# Nanobody mutations against an AHH domain-containing protein

The target is an AHH domain-containing protein from the Chryseobacterium group.

Target sequence: MLKGDLRQAHHIIPWELYDNPVVQKASLSSNAFHMNEAINGIPLNNVQHYGSHANYNARIEQYLNNWNAANPNATPDQAYNYAMYIIQKAKTAIQNNPTIKINDLIF

Starting nanobody, numbered sequentially: QVQLQESGGGLVQPGGSLTLSCAASGYTDSILLMGWFRQAPGKENEGVAAINTRGTVATYADSVKGRFTISRDNAKDTVYLRMNSLKPEDTAIYYCASLVVTRSRRVLWLYWGQGTQVTVSS

Folding the sequences together gives this model.
């Protein structure tokens, strides 16, 4: 459970993308990516969490799908490394914008 | 068929300014956001700025905050990116894009322009 500052936990790569090819391939890597791992979680304050996350989810999906199309022969470990890269990119955008809904972020 | 056409790119010296325009037509889907993205050589594209359909909420990437301004024409068909205090790092192909809700209720950045080159060099 994340720190008790009333923020809600958020899947950085959202659960809606569980069946995404990059997520599935990363789950077969030597590190065995799992959607519920702490590294895929970030606390959101009430402002950041408010409302729909559909726009945020669409940007994450676009990153994953574009990479998958450009890397059709990627290994599971390469997919894991890309998933970690996207997690860090999104985490940085979220952390740098504590007063903005995540649905309004552009990254 | 949706058409997005960027214009206004060019060569400019560091510290200079440019304004990009994106003319949009042919929508059949619900538009959520209009956005600007850029891709520098050897890099993945990155988001630059986005604006809602009413033109009342704008957001920016950290690297451009305070220097770039996105706006929308009251006629709702054109989005602008005013770029001030340009740096060599801003050199990229800039793309206009639309975030839409499709008839199948998917949300995605579906429509993209052809891109316009911005080069910041002395």
């Amino acid at each position: 459970m994340l720190k008790g500052d009333l923020r809600q936990a958020h899947h950085i790569i959202p659960w809606e993308l569980y069946d995404n090819p990059v997520v599935q391939k990363a789950s077969l890597s030597s590190n065995a990516f799992h959607m519920n791992e702490a590294i895929n979680g970030i606390p959101l304050n009430n402002v950041q969490h408010y409302g729909s996350h559909a726009n945020y989810n669409a940007r994450i999906e676009q990153y994953l799908n574009n990479w998958n199309a450009a890397n059709p022969n990627a290994t599971p470990d390469q997919a894991y490394n890309y998933a970690m890269y996207i997690i860090q990119k999104a985490k940085t955008a979220i952390q740098n914008n504590p007063t903005i809904k995540i649905n309004d972020l552009i990254f | 068929q949706v058409q997005l056409q960027e214009s206004g790119g060019g060569l400019v010296q560091p510290g200079g300014s440019l304004t990009l325009s994106c003319a949009a037509s042919g929508y059949t889907d619900s538009i959520l956001l209009m956005g600007w993205f850029r891709q520098a050589p050897g890099k993945e594209n990155e988001g630059v700025a986005a604006i809602n359909t009413r033109g009342t909420v704008a957001t920016y990437a950290d690297s451009v905050k305070g220097r770039f301004t996105i706006s929308r024409d009251n006629a709702k068909d054109t989005v602008y990116l005013r770029m001030n205090s340009l740096k060599p790092e801003d050199t990229a192909i800039y793309y206009c894009a639309s975030l839409v809700v499709t008839r199948s209720r998917r949300v995605l950045w579906l429509y993209w322009g052809q891109g316009t080159q911005v080069t910041v060099s002395s």

Every binding outcome comes from assessing a predicted interface, so structures and outcomes alike are computed, not measured.

## Design 1: p.Leu33Trp and p.Leu99Phe

In the starting nanobody, the first template, Leu33 (CDR1) grazes target Asn55 and Leu99 (CDR3) packs against it. What happens when both become aromatic?

Prediction: Computed binding is much weaker, with no reliable pose. The rings may crowd target Asn55.

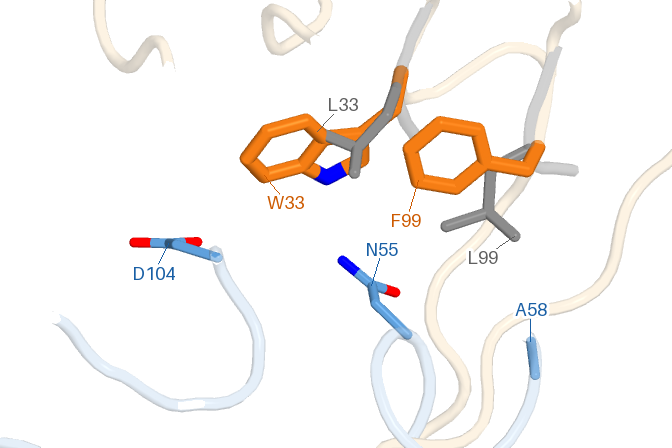
p.Leu33Trp and p.Leu99Phe overlaid on the template's pose, with old side chains gray, new ones orange and target Asn55, Ala58 and Asp104 blue. Only one of the repeated predictions is pictured each time, with dashes for its possible hydrogen bonds; the description keeps to bonds found in a majority of the models.

## Design 2: p.Leu33His and p.Thr59Leu

Binder Leu33 brushes target Asn55, while Thr59 (CDR2) rests against target Asp104 and hydrogen-bonds to its backbone. How do histidine and leucine fare?

Prediction: Modelled binding weakens sharply, leaving the complex uncertain. Leucine lacks threonine's hydrogen-bonding hydroxyl, though either mutation could be responsible.

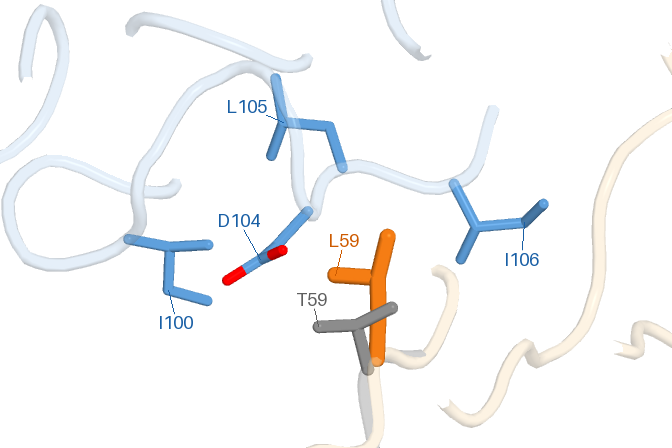
p.Thr59Leu overlaid near target Asp104 and Ile106.

## Design 3: p.Ala58Thr and p.Thr59Met

In CDR2, Ala58 has no steady contact, and Thr59 hydrogen-bonds to target Asp104's backbone. What do threonine and methionine change?

Prediction: Predicted binding is stronger, and this becomes the template. Binder Met59 gives up the hydrogen bond but packs against both target Asp104 and Ile106. Its flexible, nonpolar reach probably helps, although binder Thr58, still without steady contact, may contribute indirectly.

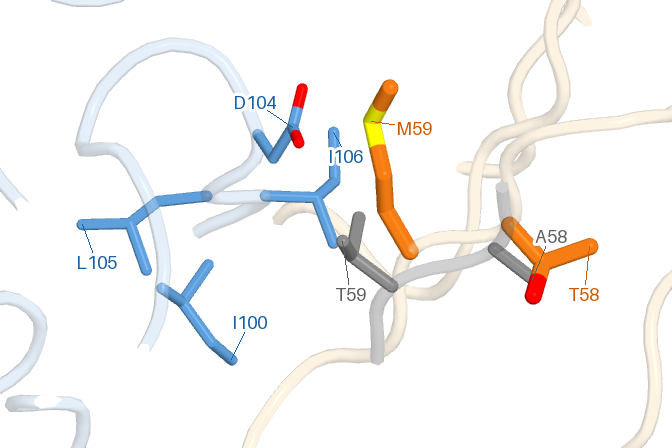
p.Ala58Thr and p.Thr59Met with target Asp104 and Ile106.

## Design 4: p.Leu33Tyr and p.Val57Ile

Binder Leu33 and Val57 (CDR2) lightly touch target Asn55 and Asp104, respectively. What does enlarging both do?

Prediction: Expected binding is far weaker, and no dependable pose emerges. Added bulk may interfere, but such light contacts explain little.

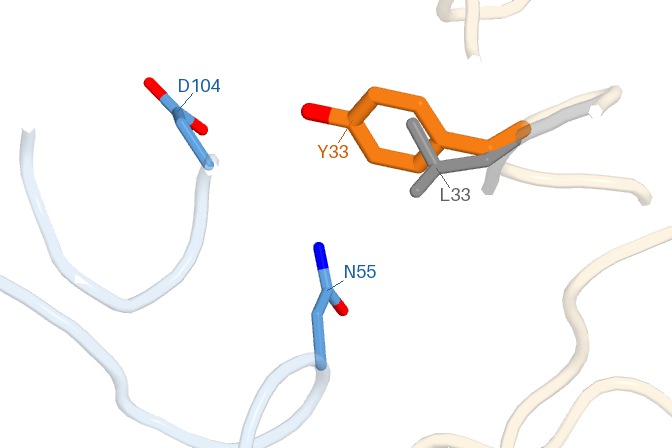
p.Leu33Tyr overlaid near target Asn55 and Asp104.

## Design 5: p.Leu32Ile and p.Leu108Met

Leu32 (CDR1) skims target Asn55, and Leu108 (CDR3) skims target Ala58. How do two conservative replacements fare?

Prediction: They leave predicted binding much weaker and the nanobody's placement unclear. The contacts do not explain this; altered loop shape is one possibility.

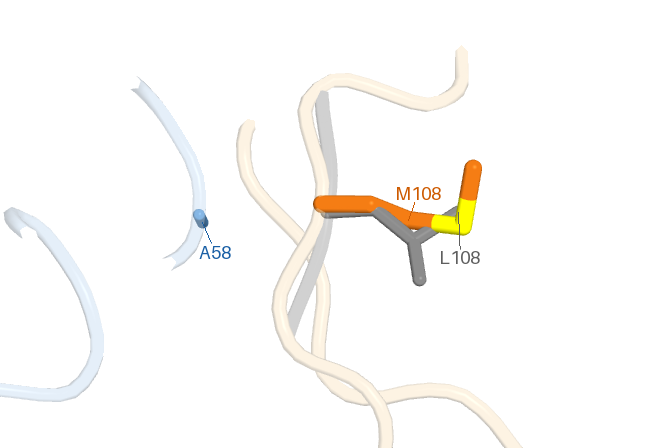
p.Leu108Met overlaid near target Ala58.

## Design 6: p.Leu33Ser and p.Ala50Leu

Binder Leu33 grazes target Asn55, while Ala50 (CDR2) just reaches target Ile106. What if the first shrinks and the second grows?

Prediction: Computed binding becomes far weaker, without a convincing complex. Serine may remove support for CDR1, or leucine may crowd target Ile106.

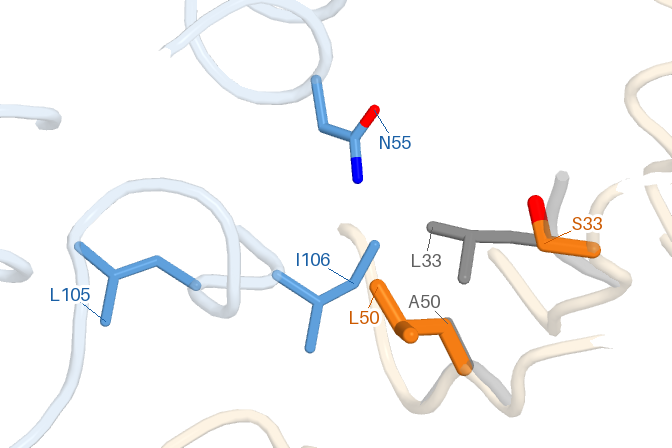
p.Leu33Ser and p.Ala50Leu overlaid near target Asn55 and Ile106.

## Design 7: p.Met59Thr and p.Val107Ile

Binder Met59 lies against target Asp104 and Ile106, and Val107 (CDR3) against Ala54 on a target helix. What follows from restoring threonine and introducing isoleucine?

Prediction: Much weaker binding is expected, with the pose unresolved. Losing methionine's reach plausibly hurts, and isoleucine may fit the helix poorly.

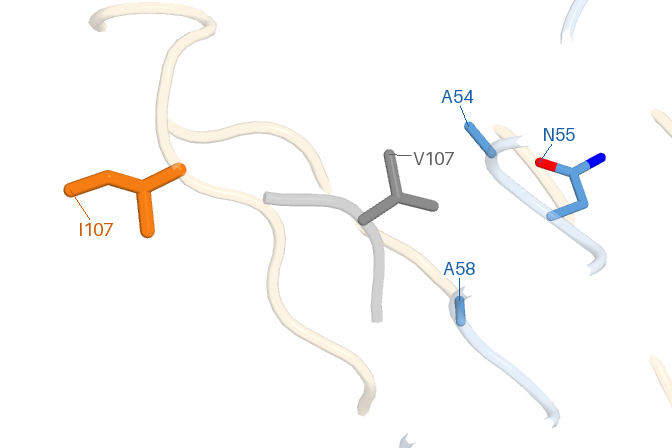
p.Val107Ile overlaid near target Ala54, Asn55 and Ala58.

## Design 8: p.Met59Leu and p.Leu99Tyr

Binder Met59 covers target Asp104 and Ile106, while binder Leu99 meets target Asn55. How do leucine and tyrosine compare?

Prediction: Modelled binding is far weaker, and no arrangement is trustworthy. Branched leucine may not reproduce methionine's fit, or tyrosine may be too large.

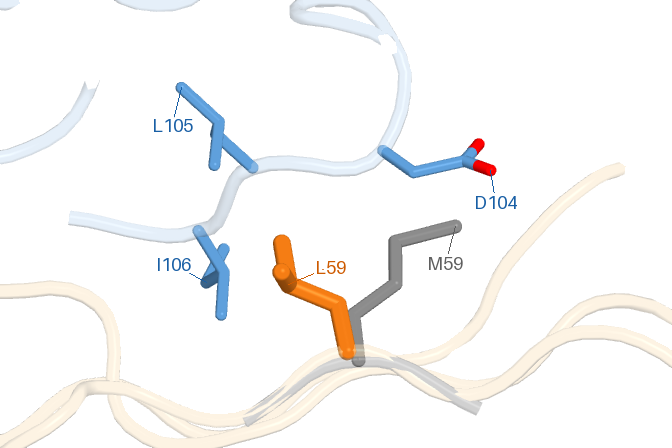
p.Met59Leu overlaid near target Asp104 and Ile106.

## Design 9: p.Val57Asp and p.Val107Glu

Binder Val57 brushes target Asp104, and binder Val107 sits against target Ala54. What happens when both turn acidic?

Prediction: Predicted binding weakens greatly, with no settled pose. Aspartate may repel target Asp104, while glutamate may bury a charge against alanine's methyl group.

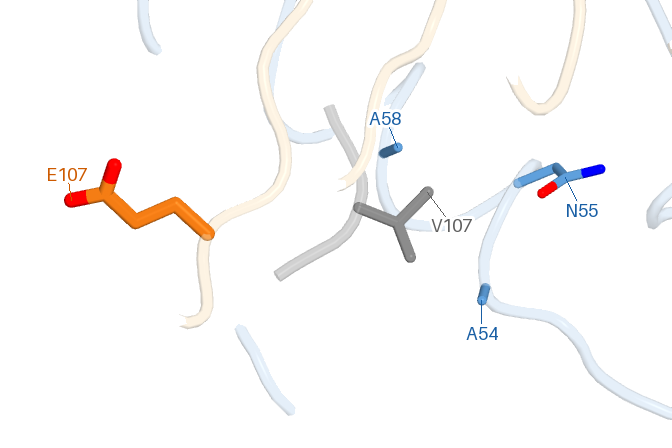
p.Val107Glu overlaid near target Ala54, Asn55 and Ala58.

## Design 10: p.Leu99Val and p.Arg106Tyr

In CDR3, Leu99 contacts target Asn55, and Arg106 forms a salt bridge with target Glu61. What do valine and tyrosine do?

Prediction: The pair gives much weaker computed binding and a doubtful complex. Neutral tyrosine cannot keep the salt bridge, a likely cost, and shorter valine may lose packing.

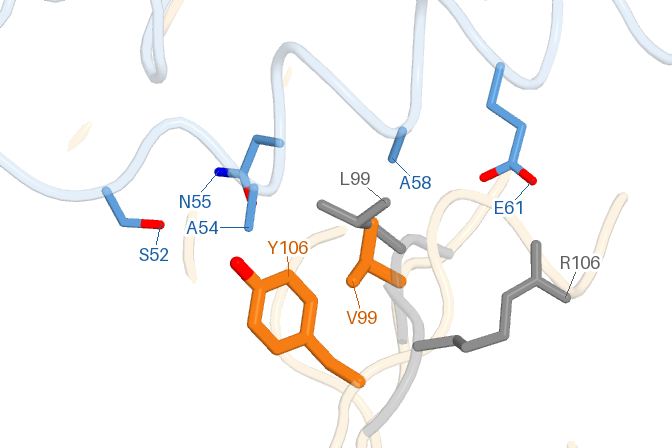
p.Leu99Val and p.Arg106Tyr overlaid near target Asn55 and Glu61.

## Design 11: p.Val57Thr and p.Leu110Lys

Binder Val57 grazes target Asp104, while Leu110 (CDR3) has no consistent target partner. What if both become polar?

Prediction: Modelled binding is stronger, and both mutations join the template. Binder Thr57 still only grazes target Asp104, and binder Lys110 finds no steady partner, so contacts do not explain the gain. Polar groups may better suit these peripheral positions.

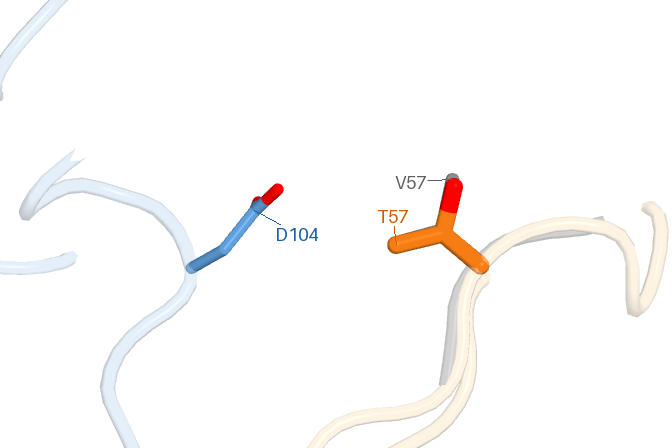
p.Val57Thr with target Asp104.

## Design 12: p.Leu33Tyr and p.Thr57Asn

Binder Leu33 and Thr57 make glancing contact with target Asn55 and Asp104, respectively. How do tyrosine and asparagine fare?

Prediction: Binding is predicted to be weaker. Binder Asn57 hydrogen-bonds to target Asp104, and binder Tyr33 brushes target Asn55 and Asp104, but framework Phe37 loses its packing against target Ile106. That loss may outweigh the new bond.

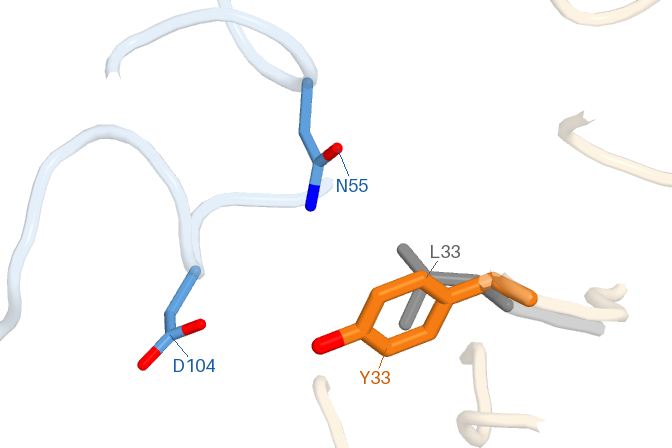
p.Leu33Tyr with target Asn55 and Asp104.

## Design 13: p.Ala50Tyr and p.Trp109Leu

Binder Ala50 skims target Ile106, while Trp109 (CDR3) lies against target Arg59 and Gln62. What if the first gains a ring and the second loses its rings?

Prediction: Expected binding is much weaker, and the nanobody cannot be placed reliably. Tyrosine may crowd the target loop, while leucine probably covers less of the helix.

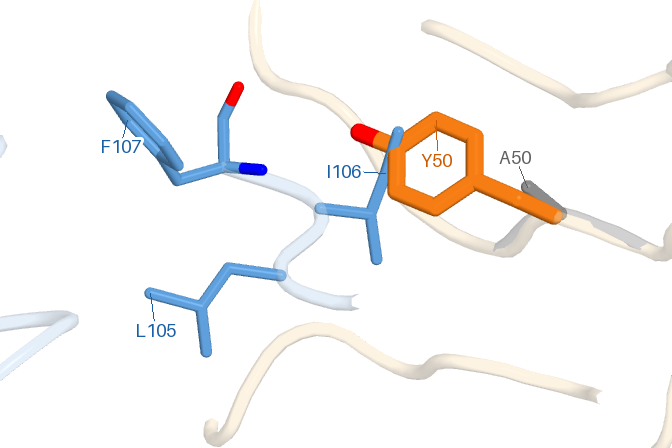
p.Ala50Tyr overlaid near target Leu105, Ile106 and Phe107.

## Design 14: p.Leu108Ile and p.Trp109Ser

Binder Leu108 lightly touches target Ala58, and binder Trp109 leans on target Arg59 and Gln62. What do isoleucine and serine change?

Prediction: Computed binding weakens steeply, leaving no credible pose. Serine is probably too small to replace tryptophan's broad contact with those long side chains.

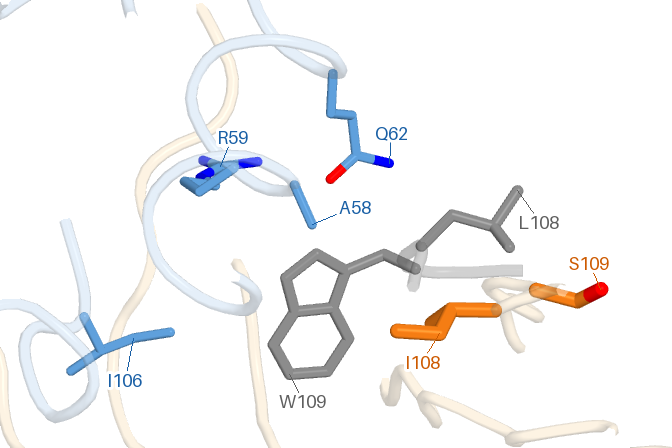
p.Leu108Ile and p.Trp109Ser overlaid near target Ala58, Arg59 and Gln62.

## Design 15: p.Met59Tyr and p.Trp109Phe

Binder Met59 meets target Asp104 and Ile106; binder Trp109 meets target Arg59 and Gln62. How does a single aromatic ring serve at each?

Prediction: Far weaker binding is predicted, with uncertain geometry. Tyrosine may be too rigid to replace methionine, or phenylalanine too small to replace tryptophan.

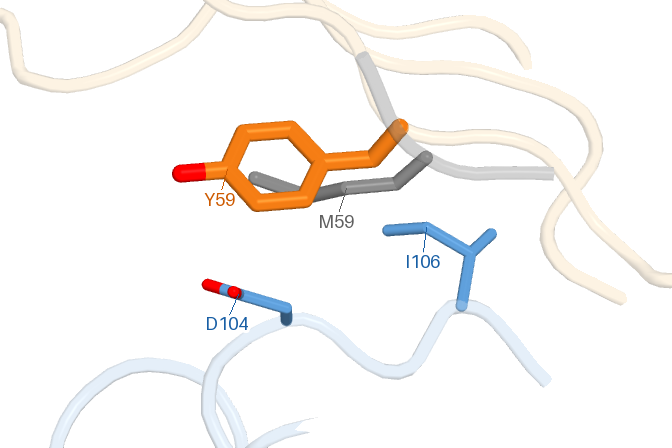
p.Met59Tyr with target Asp104 and Ile106.

## Design 16: p.Leu32Phe and p.Met59Leu

Binder Leu32 just reaches target Asn55, while binder Met59 rests on target Asp104 and Ile106. What happens when both change shape but stay hydrophobic?

Prediction: Modelled binding is much weaker, and the pose is in doubt. Shape seems to matter beyond hydrophobicity at one or both positions.

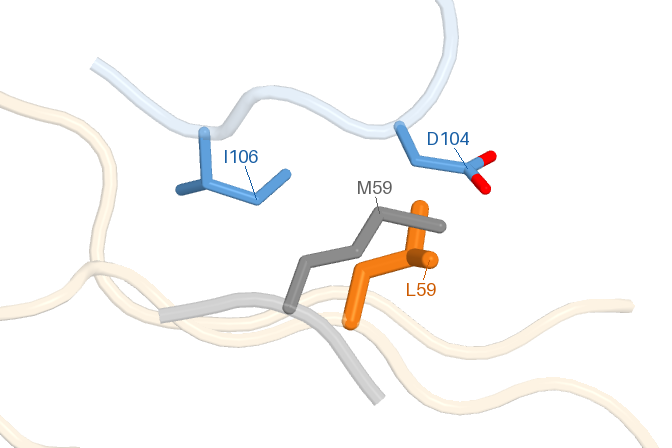
p.Met59Leu with target Asp104 and Ile106.

## Design 17: p.Leu108Pro and p.Trp109Lys

Binder Leu108 grazes target Ala58, and binder Trp109 covers target Arg59 and Gln62. How do proline and lysine compare?

Prediction: They make expected binding far weaker, with no clear bound arrangement. Proline may distort CDR3, and lysine may repel target Arg59.

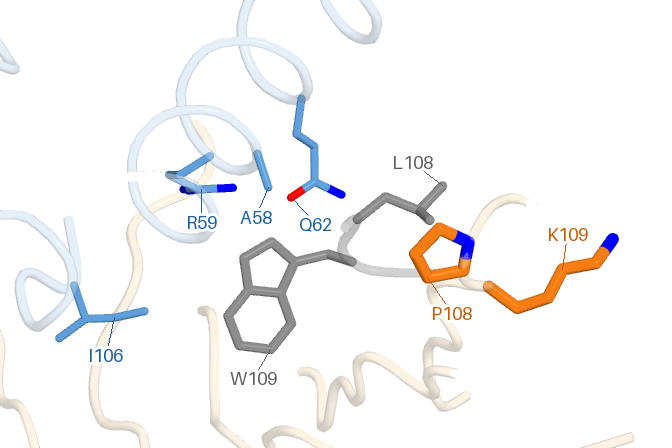
p.Leu108Pro and p.Trp109Lys overlaid near target Ala58, Arg59 and Gln62.

## Design 18: p.Thr57Arg and p.Leu108Ala

Binder Thr57 and Leu108 brush target Asp104 and Ala58, respectively. What comes of charging the first and trimming the second?

Prediction: Predicted binding is about the same, so the template stays. Binder Arg57 forms a salt bridge with target Asp104, and binder Ala108 still brushes target Ala58. Target Ile106 gains packing from binder Ala61 but loses it from binder Phe37, so gains and losses may cancel.

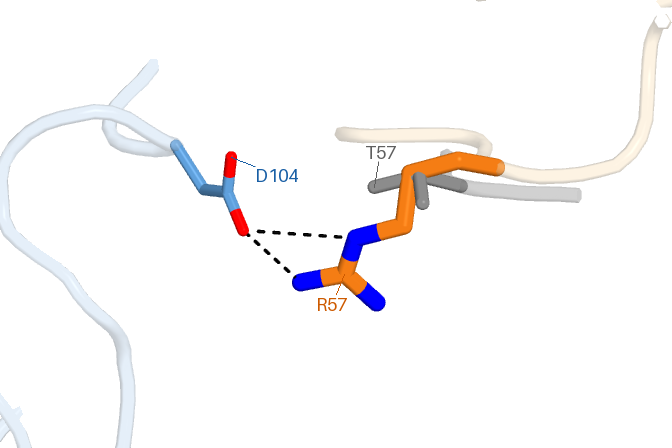
p.Thr57Arg with target Asp104.

## Design 19: p.Thr57Val and p.Met59Thr

Binder Thr57 skims target Asp104, and binder Met59 packs against target Asp104 and Ile106. What if both revert to their starting residues?

Prediction: Computed binding is much weaker. Binder Val57 still skims target Asp104, and binder Thr59 regains its hydrogen bond to that residue's backbone but lacks packing against target Ile106. The nonpolar contact appears more valuable, though neither mutation is tested alone.

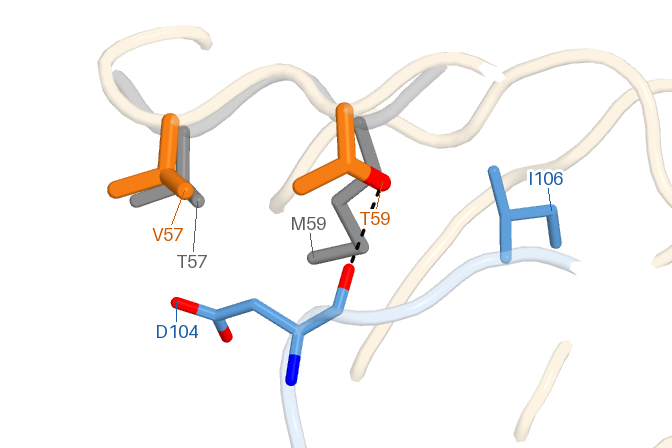
p.Thr57Val and p.Met59Thr with target Asp104 and Ile106.

## The design carrying p.Val57Thr, p.Ala58Thr, p.Thr59Met and p.Leu110Lys

Design 11 is the best overall. Its predicted binding is much stronger than the starting nanobody's, and its interface is modelled with moderate confidence.

Final sequence: QVQLQESGGGLVQPGGSLTLSCAASGYTDSILLMGWFRQAPGKENEGVAAINTRGTTTMYADSVKGRFTISRDNAKDTVYLRMNSLKPEDTAIYYCASLVVTRSRRVLWKYWGQGTQVTVSS

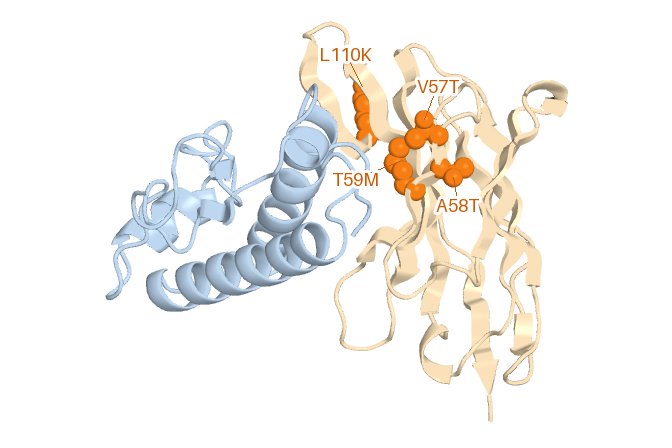
The whole complex, target pale blue and binder pale orange, with p.Val57Thr, p.Ala58Thr, p.Thr59Met and p.Leu110Lys as orange spheres.

## What this target wants from a binder

Along the target helix, the predictions favor keeping CDR3's aliphatic Leu99 and Val107 against target Asn55 and Ala54, its positive Arg106 opposite target Glu61, and its broad Trp109 over target Arg59 and Gln62. At the target loop, they favor flexible, nonpolar binder Met59 spanning target Asp104 and Ile106.

The unmutated framework also carries the modelled interface. Its aromatic Phe37 packs against target Arg59 and Ile106, and its Trp112 against target Gln62. Hydrogen bonds join binder Glu44 to target Tyr82 and Tyr85, binder Asn45 to target Arg59, and binder Asp62 and Lys65 to the target's Asn96–Asn97 segment. Binder Gly47 pairs backbones with target Phe107.

The predictions also favor polar Thr57 and Lys110 together on the binder, with Leu32, Leu33 and Ala50 left alone. They disfavor acids at binder positions 57 and 107, replacing binder Met59 or Trp109, and trading packing against target Ile106 for a hydrogen bond. Because mutations come in pairs, each single-position preference remains an inference.